Scientist: The binder covers a helical face of its target, a cytochrome c oxidase copper chaperone from Puccinia, along with the neighboring loops. That surface mixes charged side chains with hydrophobic ones.

The target sequence is: MEAAQTQKVRTPPPEKLKPCCACPETKRVRDDCFLRYGPPDESKESTIKCAELIAAHRACMAQHGFNI

The starting design, a 94-residue minibinder, is: SKEEKFEIYKMREFLRNALKEVSKSKEFKKDFKEFRKELLKLKTKEEIKDLIKEFFEKQKEKYPKYFEGLSADLFRRLFYVLFIQDELDLLLNN

Modelled complex:
């Protein structure tokens, strides 16, 4: 299902994804971790407990040109 | 734990469904556009979090059945993590 990246009907899917939609799997697992332990700006625990998930999502986003 | 993962899943789905239903409203679409416009003017994470809570309180008054049982702080946390954090981090890093 690639419909999310076409919601504006402005781009074909492969090269111009929105940040919300570029890396859905890594985003979901990282977000679940943040919801469990608190987001990083409110909790030091999440930066420790979610570190691998943060790195994986950051790496995936970087492949699409999004530097988070 | 398995119970914690199920509760997180339920919170995500609750918020997603509530936003899906209120997004059918022309009034909500207008309010959301204004909210985004104001959000882009803000310079700090604390100002952004306050605006999200203010937006939620306004929407809870208009659509109480969709947001029943959800506090402004929980909404802010869910909404920020799910929808704001990556876009904000991109803006601050670029």
């Amino acid at each position: 299902m690639e419909a999310a990246q076409t919601q504006k009907v402005r781009t074909p899917p492969p090269e111009k994804l929105k940040p919300c939609c570029a890396c859905p799997e890594t985003k979901r697992v990282r977000d679940d971790c943040f919801l469990r332990y608190g987001p990083p700006d409110e909790s030091k625990e999440s930066t420790i407990k979610c570190a691998e998930l943060i790195a994986a999502h950051r790496a995936c986003m970087a492949q699409h040109g999004f530097n988070i | 734990s398995k119970e914690e993962k199920f509760e997180i899943y339920k919170m995500r789905e609750f918020l997603r469904n509530a936003l899906k239903e209120v997004s059918k409203s022309k009034e909500f679409k207008k309010d959301f556009k204004e909210f985004r416009k104001e959000l882009l003017k803000l310079k700090t994470k604390e100002e952004i979090k306050d605006l999200i809570k203010e937006f939620f309180e306004k929407q809870k008054e208009k659509y109480p059945k969709y947001f029943e049982g959800l506090s402004a702080d929980l909404f802010r946390r869910l909404f920020y993590v799910l929808f704001i954090q990556d876009e904000l981090d991109l803006l601050l890093n670029n």

How do they meet?

Colleague: All the structures and outcomes here are predicted by a model, and none is measured. The binder's fourth helix runs across the target's Asp31, Phe34, Leu35 and Pro39, and on to Pro19 and Ile68. Its first helix lies against the target's Arg28, Asp32, Leu35 and Arg36. Each candidate carries substitutions in the binder and is compared with the parent, the best design so far.

Scientist: Take Asp86Trp with Asn94Thr. Asp86 forms a salt bridge with the target's Arg30 and a hydrogen bond with His57, while the terminal Asn94 only grazes Asn67.

Colleague: That is expected to hurt badly. No reliable binding arrangement emerges. Replacing a small, well-paired carboxylate with a bulky ring is the likelier cause, though the substitutions are not separated.

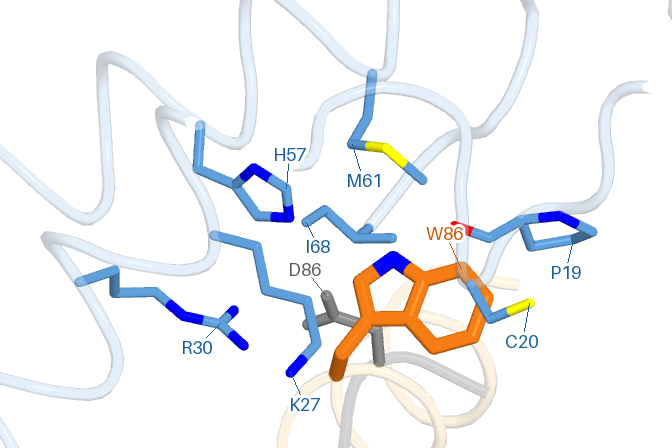
Asp86Trp near the target's Arg30 and His57, with the old side chain gray, the new one orange and target residues blue. The close-ups each come from a single predicted structure, whose polar contacts are dashed; only those that persist from model to model count as bonds in the text.

Scientist: What about Leu78Asp and Gln85Arg? Leu78 rests on the target's Leu35, and Gln85 on its Phe34.

Colleague: The pair is expected to hurt, and the binder's placement becomes uncertain. Both put charge against hydrophobic side chains, where shedding water is probably costly.

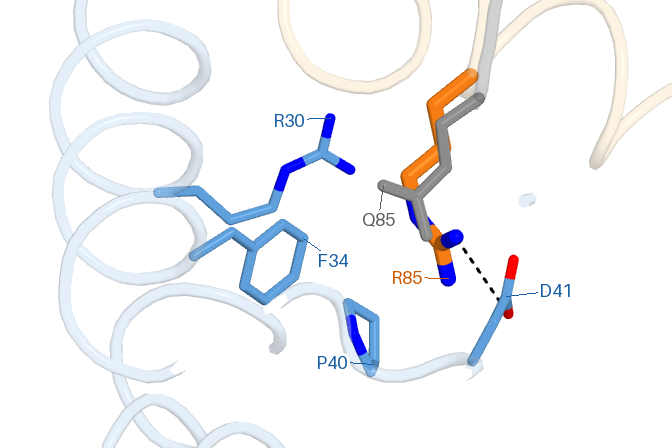
Gln85Arg with the target's Arg30, Phe34, Pro40 and Asp41.

Scientist: Suppose Gln85Arg comes with Leu78Tyr and Arg76Leu. Besides those contacts with Phe34 and Leu35, the parent has a salt bridge from Arg76 to the target's Glu42.

Colleague: This too is expected to hurt, with no dependable model of the complex. Arg85 is the common suspect, but leucine cannot keep the salt bridge and tyrosine may crowd the target's Leu35.

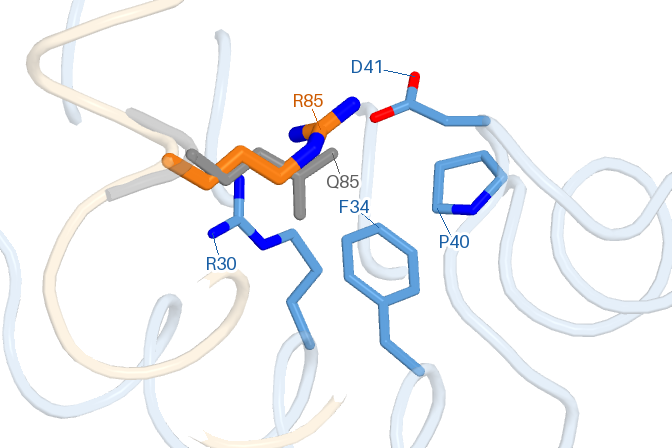
Gln85Arg beside the target's Phe34, with Arg30 and Asp41 also drawn.

Scientist: Further along the helix, Glu87 touches the target's Pro19, and Asn93 hydrogen-bonds to the backbone of its Asn67. How do Glu87His and Asn93Phe fare?

Colleague: They are expected to hurt. The docking is unresolved, so I can only infer a cause: phenylalanine's side chain cannot make that hydrogen bond.

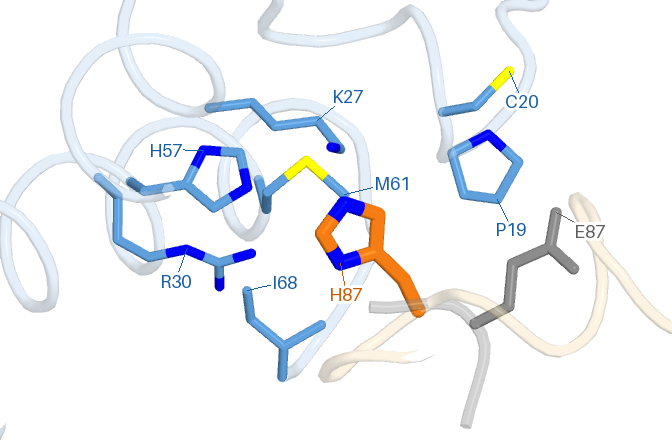
Glu87His with the target's Pro19, Cys20 and Lys27.

Scientist: And Arg12Glu with Asn93Glu? Asn93 has that backbone bond, while Arg12, in the first helix, pairs with the target's Asp32 and lies against the like-charged Arg28.

Colleague: Again the substitutions are expected to hurt, leaving no trustworthy placement. Glu12 could attract Arg28, but it would repel the target's Asp31 and Asp32. Glu93 also lacks asparagine's hydrogen-bond donor.

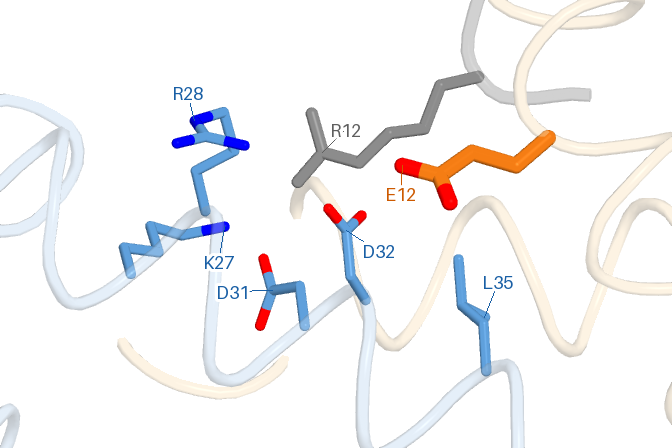
Arg12Glu among the target's Arg28, Asp31 and Asp32.

Scientist: Consider Val81Ile and Leu90Val. Val81 sits among the target's Asp31, Phe34, Leu35 and Pro39. Leu90 meets its Pro19, Phe66, Asn67 and Ile68.

Colleague: These are expected to help, and the candidate becomes the parent. Ile81 keeps the same partners and may fill the space between them better. Val90 retains just Pro19 and Phe66, perhaps an easier fit. Either could supply the gain.

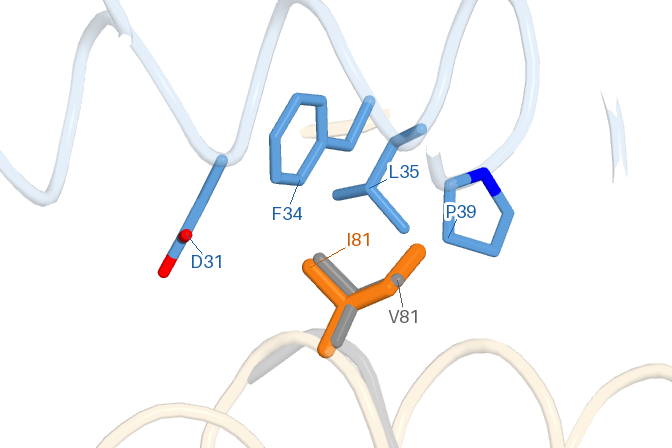
Val81Ile among the target's Asp31, Phe34, Leu35 and Pro39.

Scientist: What if Val90Ile follows, with Leu40Lys? Val90 touches the target's Pro19 and Phe66, and Leu40, in the second helix, has no lasting contact with the target.

Colleague: The combination is expected to hurt. Ile90 and the binder's Asp86 both reach the target's Ile68, but Leu78 lets go of Leu35. Lys40 stays clear. Extra bulk at position 90 might disturb the helix's seating.

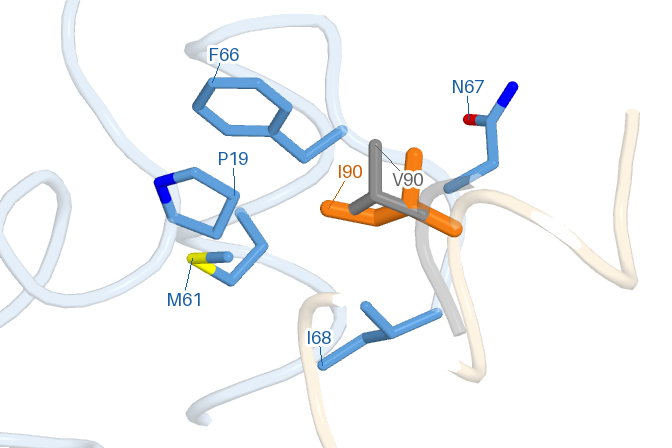
Val90Ile with the target's Pro19, Phe66 and Ile68.

Scientist: How about Arg12Tyr, Gln85Asp and Asp89Phe? The old residues bridge to the target's Asp32, lean on Phe34 and touch Ile68, respectively.

Colleague: Together they are expected to hurt severely, and the binder finds no convincing position. Plausible causes include the missing salt bridge and, again, a charge beside Phe34. Phe89 cannot be judged separately.

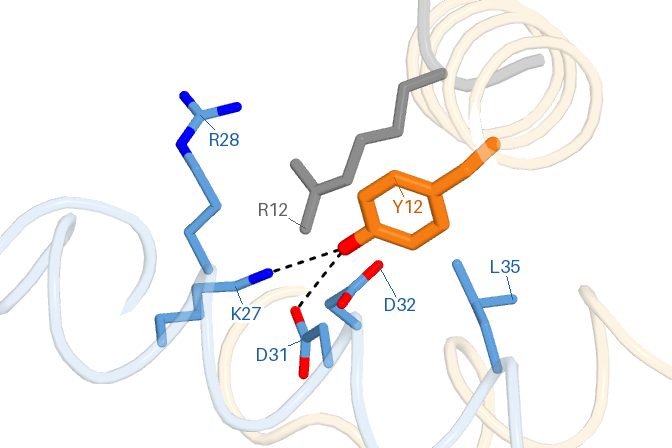
Arg12Tyr near the target's Arg28, Asp32 and Leu35.

Scientist: Then Glu87Ala and Leu88Val. In this parent Glu87 only brushes the target's Pro19, and Leu88 makes no consistent contact.

Colleague: Little difference is expected, so the parent stays. Ala87 still skims Pro19 and Val88 stays off the target, which suggests that neither long side chain is needed. The binder's Leu78 and Leu82 lose their packing on the target's Leu35 and Asp31, at no evident cost.

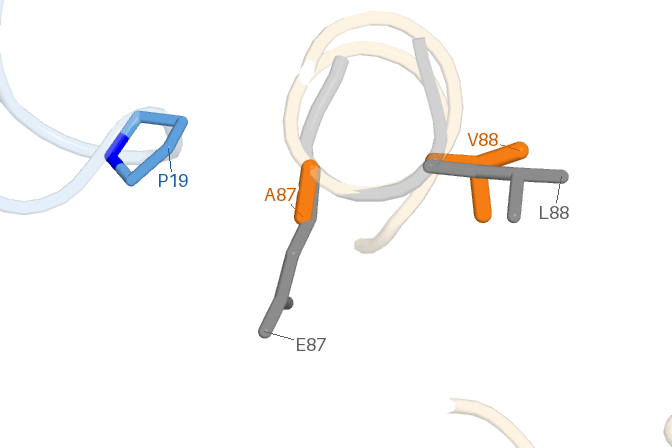
Glu87Ala and Leu88Val, with the target's Pro19.

Scientist: And Leu40Lys with Leu88Val, where neither leucine holds on to the target?

Colleague: That is expected to neither help nor hurt, and it is not kept. Neither new side chain engages the target, which may be why. The same Leu78 and Leu82 packing disappears, Asp86 meets the target's Pro19, and the binder's Arg36 nears the target's like-charged Lys18.

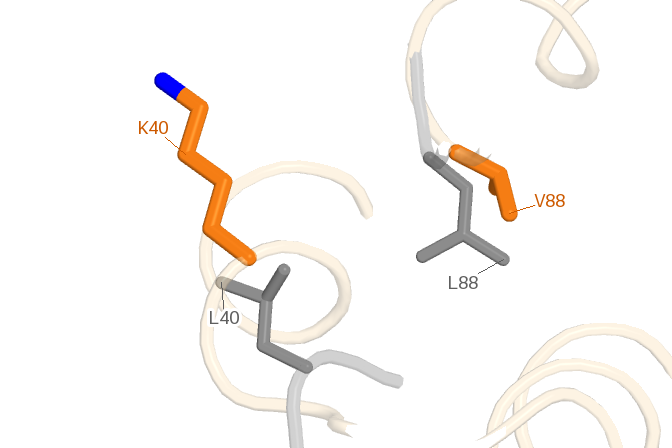
Leu40Lys and Leu88Val, with no target residue near enough to draw.

Scientist: Now Leu40Lys, Asp73Glu and Glu87Ala together. Leu40 and Asp73 have no regular target partner, and Glu87 grazes the target's Pro19.

Colleague: This set is expected to help, and all three pass into the new parent. The binder shifts on the target. Lys40 remains out of contact, Ala87 hardly meets Pro19, and Glu73 approaches the target's Glu42, a like charge. Those contacts don't explain the gain. Glutamate favors helices more than aspartate does, which might contribute.

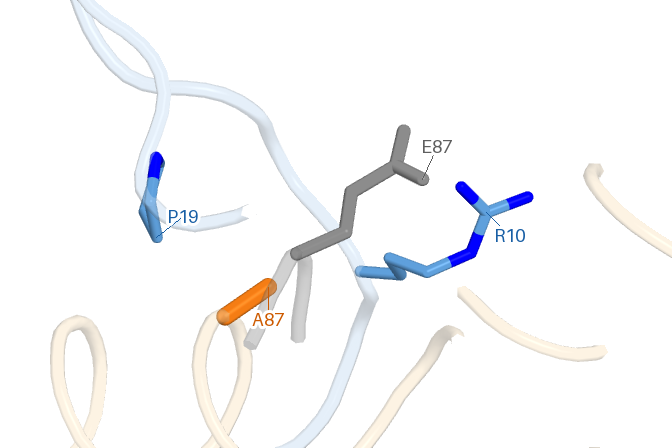
Glu87Ala with the target's Arg10 and Pro19, the old binder superimposed on the new pose.

Scientist: What happens with Ala87Gln and Leu88Glu? Ala87 scarcely reaches the target's Pro19, and Leu88 has no stable target contact.

Colleague: They are expected to hurt a great deal, and the model cannot place the binder with confidence. The old contacts offer no explanation. Since valine is tolerated at 88, that position may need a hydrophobic side chain to support the fold.

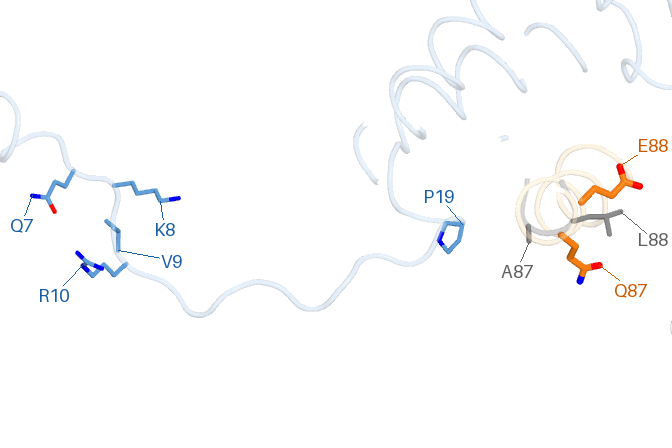
Leu88Glu and Ala87Gln with the target's Lys8, Val9, Arg10 and Pro19.

Scientist: Take Gln85Tyr with Leu88Val. Gln85 lies on the target's Phe34, and Leu88 remains without a partner.

Colleague: This candidate is expected to help and takes over as parent. Tyr85 covers the target's Phe34, Pro39 and Pro40, while Val88 stays apart. The binder moves, bringing its Tyr80 onto Pro39 and Asp41 and separating Glu73 from Glu42. Asp86 loses its bond to His57, and Asp89 leaves Ile68. Aromatic rings stack well on prolines, a plausible benefit, although Val88 may share the credit.

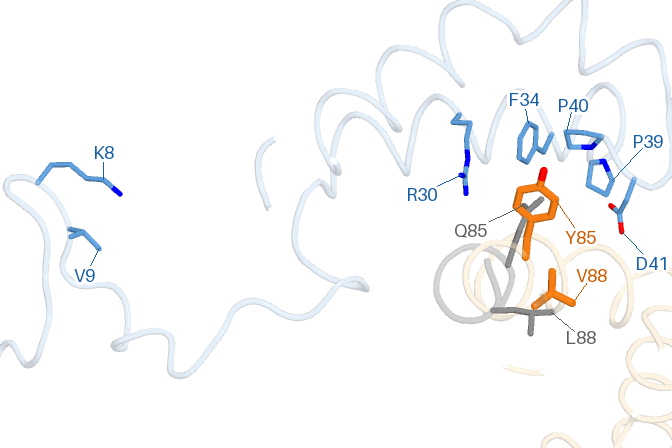
Gln85Tyr and Leu88Val with the target's Phe34, Pro39 and Pro40.

Scientist: And Tyr85Gln with Val90Ile? Tyr85 spans the target's Phe34, Pro39 and Pro40, while Val90 now has no persistent contact.

Colleague: Those are expected to hurt. Gln85 keeps only Phe34, and Ile90 reaches the target's Pro19, Phe66 and Ile68. As the binder shifts, Glu4 pairs with the target's Arg36 and Asp86 regains His57, but Glu73 returns toward Glu42, Leu78 leaves Leu35, and Tyr80 releases Pro39 and Asp41. Both candidates with Ile90 fall behind, so I suspect it despite its wider contact.

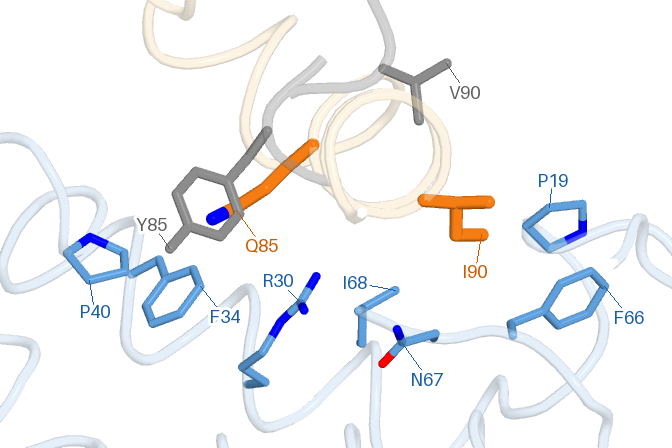
Tyr85Gln and Val90Ile with the target's Phe34, Pro40, Pro19, Phe66 and Ile68.

Scientist: Suppose Tyr85Gln comes with Leu74Phe instead. Tyr85 has the same target partners, Phe34 and the prolines, and Leu74 has no sustained contact.

Colleague: Here the pair is expected to help, giving a new parent. Gln85 again touches only Phe34, and Phe74 does not engage the target. The binder resettles, with Ile8 on the target's Asp32, Arg12 on Leu35, and Glu73 near Glu42. Phe74 may adjust packing within the binder, but that is a guess. Tyrosine at 85 appears dispensable.

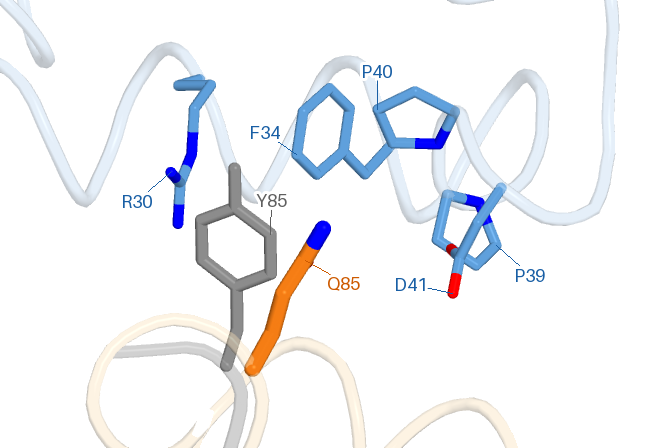
Tyr85Gln with the target's Phe34, Pro39 and Pro40, the old binder overlaid on the new pose.

Scientist: What of Glu4Tyr and Arg12Lys? Glu4 forms a salt bridge with the target's Arg36. Arg12 bridges to Asp32 and lies against Arg28 and Leu35.

Colleague: They are expected to hurt. Tyr4 touches Arg36 without the charge pairing, and Lys12 keeps Asp32 and Leu35 but leaves Arg28. Elsewhere, the binder's Arg77 gains a salt bridge to Glu42, while Tyr80 comes off Pro39. The loss of Glu4's charge or of arginine's broad contact could be responsible.

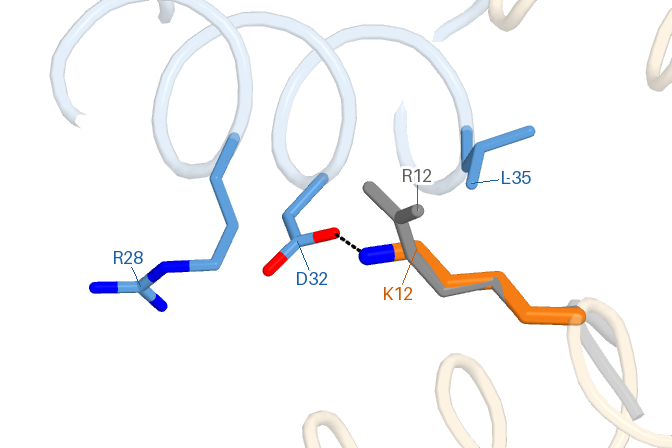
Arg12Lys with the target's Arg28, Asp32 and Leu35, the old binder aligned to the new pose.

Scientist: Which design comes out best overall?

Colleague: The parent made with Leu74Phe and Tyr85Gln. It is predicted to be far better than the start, with a confidently modelled interface. It carries Leu40Lys, Asp73Glu, Leu74Phe, Val81Ile, Glu87Ala, Leu88Val and Leu90Val.

Its sequence is: SKEEKFEIYKMREFLRNALKEVSKSKEFKKDFKEFRKELKKLKTKEEIKDLIKEFFEKQKEKYPKYFEGLSAEFFRRLFYILFIQDAVDVLLNN

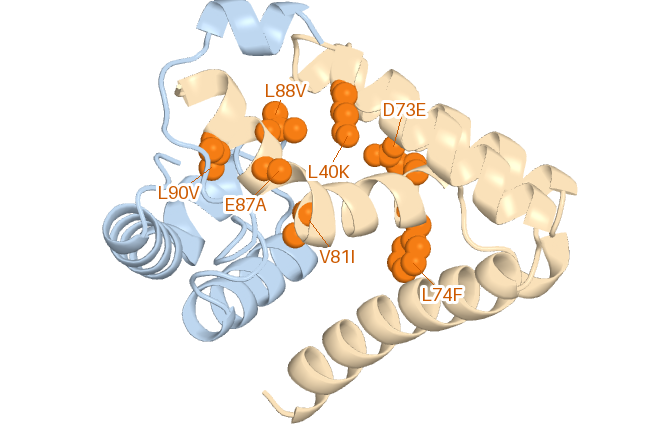
The final complex, with the target pale blue, the binder pale orange and side chains that differ from the start as orange spheres.

Scientist: So what does this target want from a binder?

Colleague: The predictions favor a hydrophobic center, with the binder's Ile81 among the target's Phe34, Leu35 and Pro39, and Ile8, Met11 and Leu78 on Leu35. Binder position 85 suits an uncharged glutamine or tyrosine against Phe34, and position 90 a compact valine by Pro19 and Phe66.

Around that center they favor matched polar partners. The binder's Glu4 pairs with the target's Arg36, Arg12 with Asp32, Lys49 with Asp41 and Glu42, Arg76 with Glu42, and Asp86 with Arg30 and His57. The binder's Tyr80 hydrogen-bonds to Asp41, and its Arg77 and Asn93 to the target's backbone at Leu35 and Asn67.

The predictions weigh against charge at binder positions 78, 85 and 88, isoleucine at 90, and replacing Arg12, Asp86 or Asn93. Because every candidate combines substitutions, these preferences remain inferences.